# A nanobody interface on ribosomal protein bL21

The binder covers a surface of large ribosomal subunit protein bL21 where mostly nonpolar strands run alongside an acidic loop. The target comes from a Candidatus Kuenenbacteria bacterium and may be one domain of that protein; the binder is a nanobody (VHH) of 118 residues. All structures and binding effects here are computed, and none is measured.

Target sequence: MSKIAVVRTGGKQYVVKEKDTIKAEKLNLNVGDKLDLEVLMLGEEDGSKVEVGQPVLSTKSKAKVVEQGRAKKIRVVHYKNKTRQHKVYGHRQPFTKLEIESLG

Starting binder: QVQLQESGGGLVQPGGSLRLSCIASGRTLDNYFVGWFRQVPGKERTFVSGIFFRSGSTYYVNSVKGRFTISRDRAKNTVYLQMNSLKPEDTAVYYCAATRAGGTKLYWGQGTQVTVSS

Predicted complex (target, then binder):
Amino acid sequence: MSKIAVVRTGGKQYVVKEKDTIKAEKLNLNVGDKLDLEVLMLGEEDGSKVEVGQPVLSTKSKAKVVEQGRAKKIRVVHYKNKTRQHKVYGHRQPFTKLEIESLG
Amino acid sequence: QVQLQESGGGLVQPGGSLRLSCIASGRTLDNYFVGWFRQVPGKERTFVSGIFFRSGSTYYVNSVKGRFTISRDRAKNTVYLQMNSLKPEDTAVYYCAATRAGGTKLYWGQGTQVTVSS
């Protein structure tokens, strides 16, 4: 019997189980730091139990920072001058990788 | 109380597509979380995808991301599951289930069979 949750951090939501990792918007924390995540839904994967928040539950999911990094380079096109030249800038979105320690 | 009825299941070849529907009656789904679950005989039912009906925020397990799309139609009080690139391992009875925001009880449909046969 596996528990699942929908958690929220950085304005985004993730379906997770214990020990899952997620890449979230950058958080100003150190590797090894722990934090609470908002829980929107908590339940058993088979649907035998469920709790849905309004929009969040009072319980919190516990997570640990396992990596601070940047996503793979993406192409960013800017139309910045009158010559109509297209410049492609490298952009690597910062992220914080979190490991889910408990769901709630 | 909300009552749910699934439809749209059937037999399809690998790589094919089906669209499941979950129509609700008795209550509007506006304040509901609605999920699709599936069950293979002899195994536990498992979560596939969900949607918060009011916001339209959607969630998928990794095994179906990019292949399945959950959506809703507020006027028809209906949730859909578009299933593309179907694989034999997607064969199951698919159930929709709904829980009111702040609630703890899932209301279940009766299920619809999806069979992907090579």

Numbering is sequential along each chain and follows no antibody scheme. Initially, the binder's framework lies against target I4 and the E45–G47 loop, CDR1 meets M41 and V52, CDR2 meets V6, Q13 and V52, and CDR3 follows the stretch from V50 to Q54. Each step modifies the working design, the best sequence so far, and is compared with it.

## The CDR3 backbone and CDR2 near target Q13

Step 1 is A101P in CDR3, where the alanine makes a backbone hydrogen bond to target Q54. This variant is predicted to bind the target more loosely than the starting design and is set aside. It has no reliable modelled pose. Proline lacks an amide hydrogen and restricts the backbone, either of which could disturb this loop.

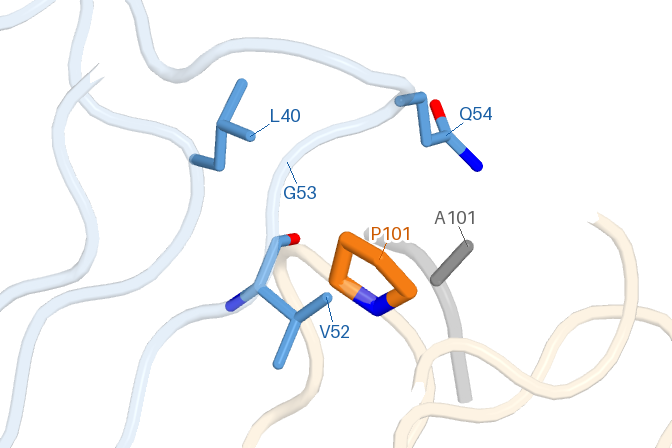
A101P laid onto the earlier design's pose near target L40, V52, G53 and Q54, with the old side chain gray, the new one orange and target residues blue. Here and below, any dashes link polar atoms that lie close in one sampled model; the description keeps to bonds found in a majority of the models.

Step 2, G103S, replaces a CDR3 glycine whose backbone hydrogen-bonds to that of target V52. With G103S, predicted binding comes out weaker, and the glycine stays. The complex cannot be placed with confidence, but the pairing may need a backbone shape or a closeness of approach that glycine allows.

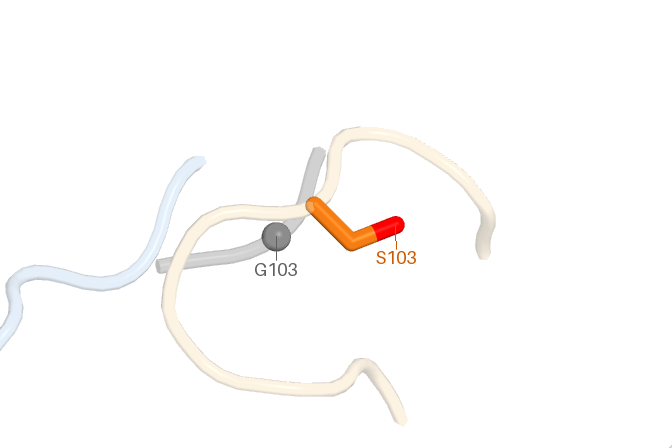
G103S, with no target residue close enough to be drawn.

Step 3 makes S57L in CDR2, where the serine only grazes target Q13. Predicted binding strength for the S57L variant seems far higher, and it becomes the working design. The leucine rests against Q13, while binder F47 gains target M41, F52 gains P55, and A101 settles against Q54. A larger nonpolar side chain probably covers the glutamine's methylene groups and helps seat the rest of the binder.

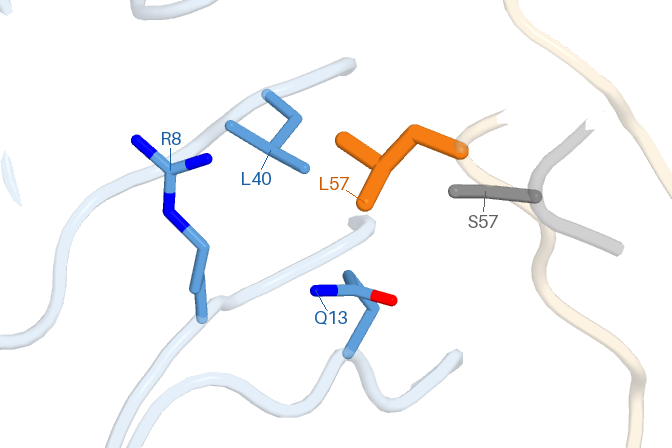
S57L with target R8, Q13 and L40.

Step 4, G103Y, puts an aromatic ring on the glycine paired with target V52. This variant is predicted to bind far more loosely than the working design and is dropped. The tyrosine merely brushes target V50 and E51, and binder positions 102 and 103 both lose their backbone bonds to V52. The recently gained F47–M41 and F52–P55 contacts also go. As with serine, adding a side chain appears to disturb the pairing.

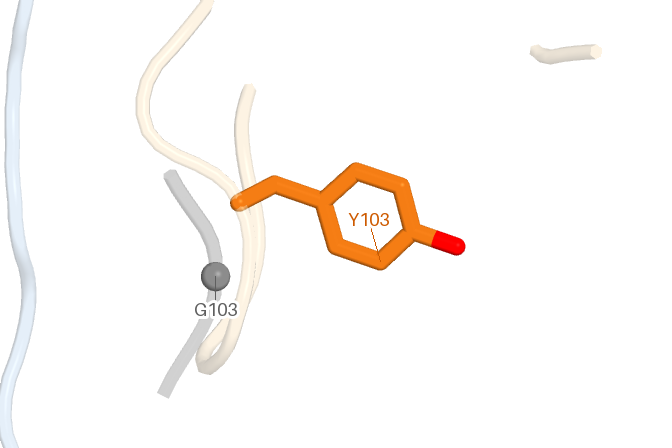
G103Y, with no target residue near enough to show.

## Contacts across the three CDRs

Step 5 combines L57Y+Y59M+A101L. Beforehand, CDR2 residue L57 touches target Q13, its neighbor Y59 touches V6 and Q13, and A101 in CDR3 touches Q54. With these substitutions, computed binding comes out stronger, and all three are carried forward. Y57 reaches R8 as well as Q13, M59 lies on V6 and V15, L101 remains against Q54, and binder F52 gains target L40. A flexible methionine may suit the two valines, although this step cannot assign the gain to any one substitution.

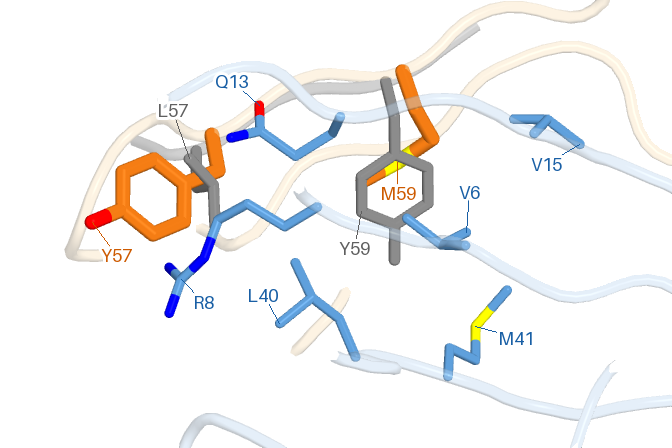
Y59M and L57Y with target V6, R8, Q13, V15, L40 and M41.

Step 6 is F33D+T58F+L101F, one substitution in each CDR. Binder F33 covers target M41 and V52, T58 skims Q13, and L101 rests on Q54. Modelled binding strength for this variant seems far lower, and none of the three is kept. No dependable pose emerges. Placing a carboxylate against nonpolar side chains is a plausible cost, but either new phenylalanine could also contribute.

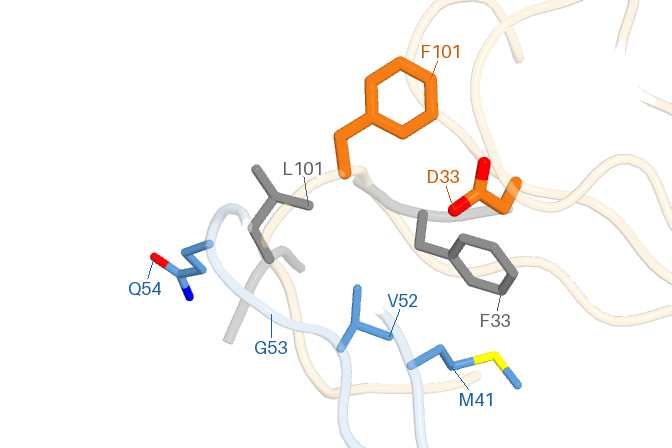
F33D and L101F with target M41, V52, G53 and Q54.

Step 7, G102S, alters the CDR3 glycine that now hydrogen-bonds to the backbone of target V52 and G53. The variant is predicted to bind far more loosely, so G102 is retained. The binder shifts to a different pose, in which the serine has no stable target contact. Even a small side chain seems incompatible with the original backbone pairing.

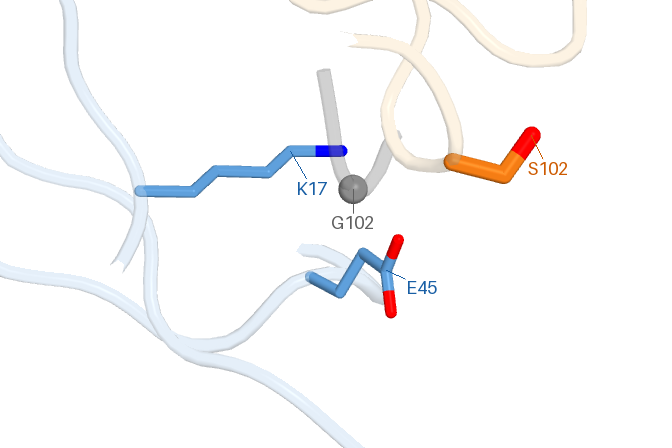
G102S, with the old binder laid onto the new pose, and target K17 and E45.

## The interface rim near target P55 and V50

Step 8 introduces S55E in CDR2, at a serine with no consistent target contact. With S55E, predicted binding comes out stronger, and the glutamate joins the working design. It lies against target P55. No salt bridge is seen, so the benefit may come from the longer side chain reaching the proline ring; the role of its charge is unresolved.

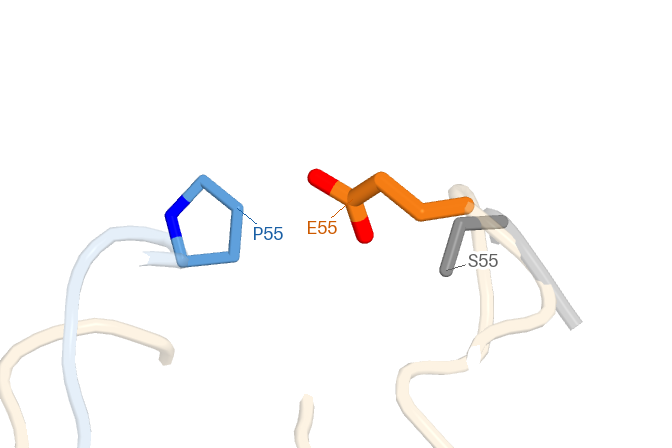
S55E with target P55.

Step 9, L106Y, changes a CDR3 leucine that sits on target G47 and V50. Computed binding strength for the L106Y variant seems level with the working design, which keeps its leucine. The tyrosine touches the same residues, suggesting that this spot accepts either an aliphatic or an aromatic cover and gains little from extra size.

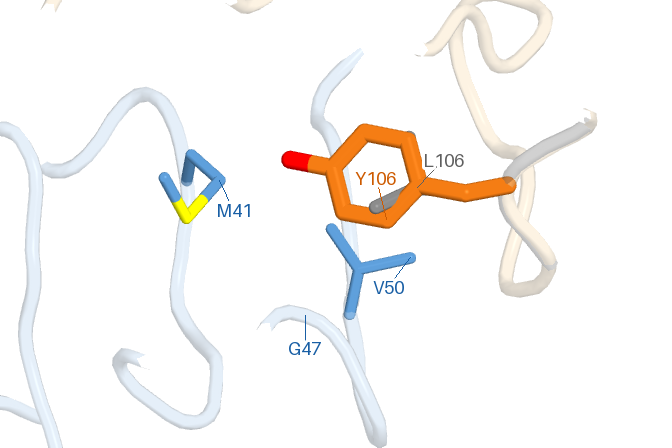
L106Y with target M41, G47 and V50.

## The nonpolar surface from target V6 to V52

Step 10, M59Y, restores the starting residue at a CDR2 position where methionine now contacts target V6, Q13 and V15. The variant is predicted to bind far more loosely, and M59 stays. The tyrosine keeps those partners and adds L40, while binder T104 gains target V50. However, Y57 loses its hydrogen bond and packing with R8, and framework R45 loses its packing against D46. The rigid ring may fit less well and displace other parts of the binder. This supports a contribution from methionine in step 5, and shows that reaching more target residues need not improve a design.

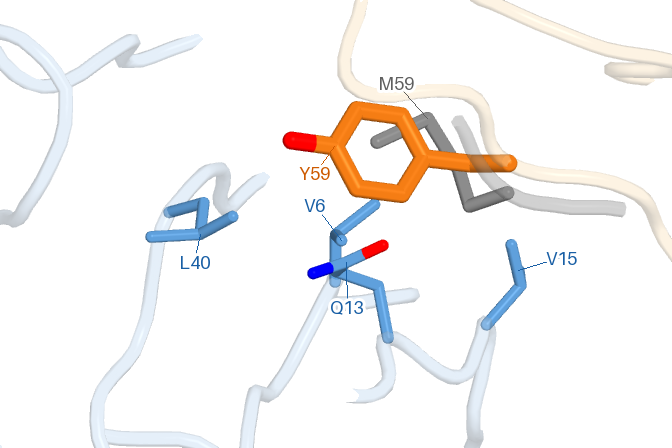
M59Y with target V6, Q13, V15 and L40.

Step 11 combines F52L+R100Y+G102S. Binder F52 in CDR2 spans target L40, V52 and P55; in CDR3, R100 only grazes V52 and G102 pairs with the V52–G53 backbone. With this combination, predicted binding comes out far weaker, and it is discarded. The model gives no trustworthy pose. G102S was very costly alone and could account for the result, leaving the effects of F52L and R100Y unknown.

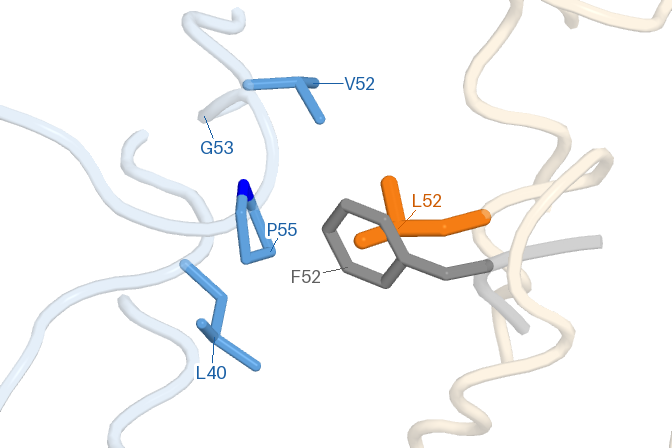
F52L with target L40, V52, G53 and P55.

Step 12, F33V, shortens the CDR1 side chain that bridges target M41 and V52. Modelled binding strength for the F33V variant seems lower, so phenylalanine is kept. The valine retains M41 but no longer reaches V52. Binder F52 picks up M41, while Y57 loses target R8 and M59 loses Q13. Valine suits the nonpolar surroundings but is probably too small to fill the space.

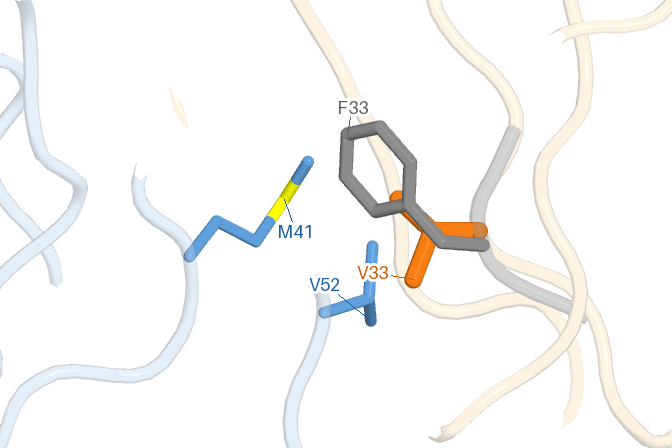
F33V with target M41 and V52.

## Contacts around target R8, Q13 and V52

Step 13 is Y57I. This CDR2 tyrosine hydrogen-bonds to target R8 and lies against R8, Q13 and P55. The variant is predicted to bind about as tightly as the working design, which remains unchanged. The isoleucine keeps Q13 and P55 but gives up R8. Binder T58 loses its backbone hydrogen bond to Q13 and M59 loses its Q13 contact, while F47 gains M41. Covering Q13 and P55 may therefore matter more than engaging the arginine.

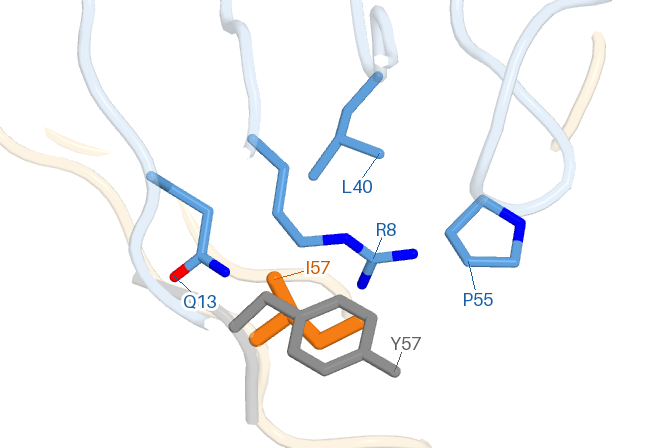
Y57I with target R8, Q13, L40 and P55.

Step 14, G103L, gives an aliphatic side chain to the CDR3 glycine bonded to the target V52 backbone. With G103L, computed binding comes out weaker, and the substitution is not adopted. The leucine makes only glancing contact with V50, E51 and V52, and the backbone bond is gone. Binder G102 also loses its bond to G53 and Y57 its packing on R8, although T104 gains V50. Polar, aromatic and aliphatic replacements all fall short, which points to a need for glycine's small size or backbone freedom.

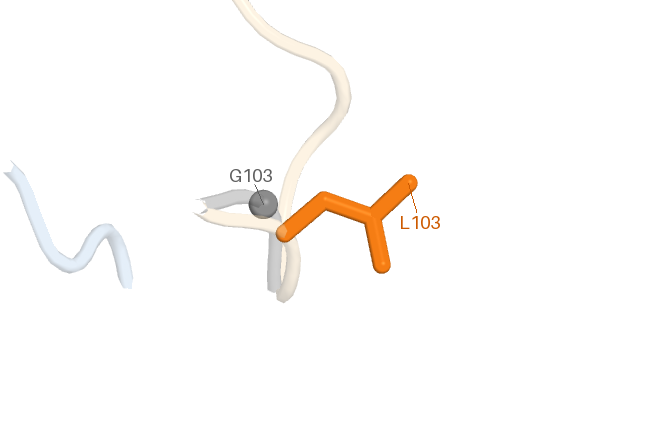
G103L, with no target residue within drawing range.

Step 15, Y57F, removes the hydroxyl from the tyrosine that bonds to target R8 and covers R8, Q13 and P55. Predicted binding strength for the Y57F variant seems level with the working design, and tyrosine stays. The ring retains its packing partners and adds L40, without the hydrogen bond. That bond apparently contributes little, or is offset by the added nonpolar contact.

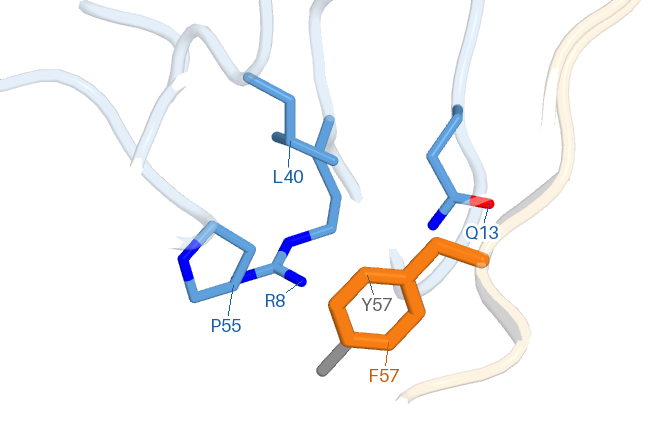
Y57F with target R8, Q13, L40 and P55.

Step 16, F33N, places an amide at the CDR1 position that covers target M41 and V52. The variant is predicted to bind far more loosely and is left behind. The asparagine scarcely reaches either residue, and the binder also loses packing between R45 and target D46, M59 and Q13, and V61 and V15. Together with the milder loss from valine, this suggests that both bulk and nonpolar character matter here.

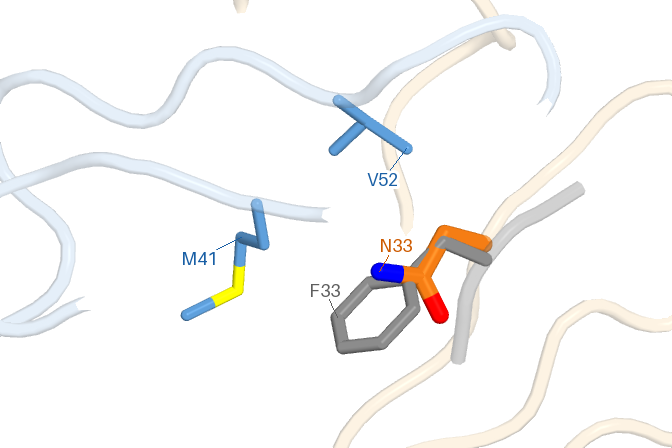
F33N with target M41 and V52.

Step 17, Y57L, returns leucine to the position where tyrosine engages target R8, Q13 and P55. With Y57L, modelled binding comes out about equal to the working design, so Y57 is retained. The leucine covers Q13 and P55 without reaching R8, and M59 loses Q13. Like isoleucine and phenylalanine, it appears to supply enough nonpolar surface, which makes L57Y an unlikely main source of the gain in step 5.

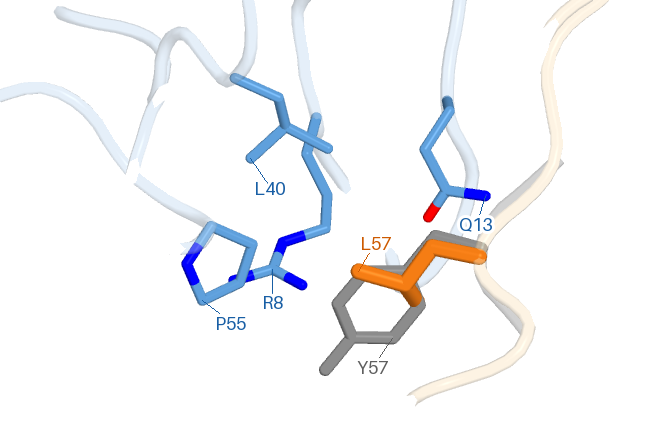
Y57L with target R8, Q13, L40 and P55.

## The whole interface

The best design is the one reached in step 8, carrying S55E+S57Y+Y59M+A101L relative to the start. It is predicted to bind far more strongly than the starting nanobody, and its interface is modelled with confidence.

Final binder: QVQLQESGGGLVQPGGSLRLSCIASGRTLDNYFVGWFRQVPGKERTFVSGIFFREGYTMYVNSVKGRFTISRDRAKNTVYLQMNSLKPEDTAVYYCAATRLGGTKLYWGQGTQVTVSS

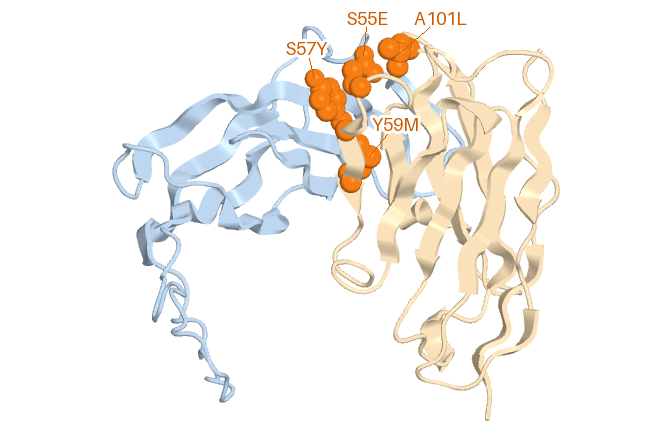
The final complex, with the target pale blue, the binder pale orange and the side chains that differ from the start as orange spheres.

The predictions favor a binder that pairs its backbone with target V52 and G53 and covers the surrounding nonpolar surface. Binder positions 102 and 103 do best as glycine, and position 33 as a large nonpolar residue such as phenylalanine, spanning target M41 and V52. Position 57 favors a sizeable hydrophobic side chain over Q13 and P55, with leucine, isoleucine, phenylalanine and tyrosine about equal and the R8 hydrogen bond optional. Methionine is preferred to tyrosine at 59, against V6 and V15, and glutamate to serine at 55, beside P55. Position 106 accepts leucine or tyrosine.

Binder F52, L101 and the framework contacts with the target's E45–G47 loop are part of the modelled interface, but their individual contributions are not isolated. The predictions argue against any of the tested side chains at 102 or 103, proline at 101, a small or polar residue at 33, and a return to tyrosine at 59.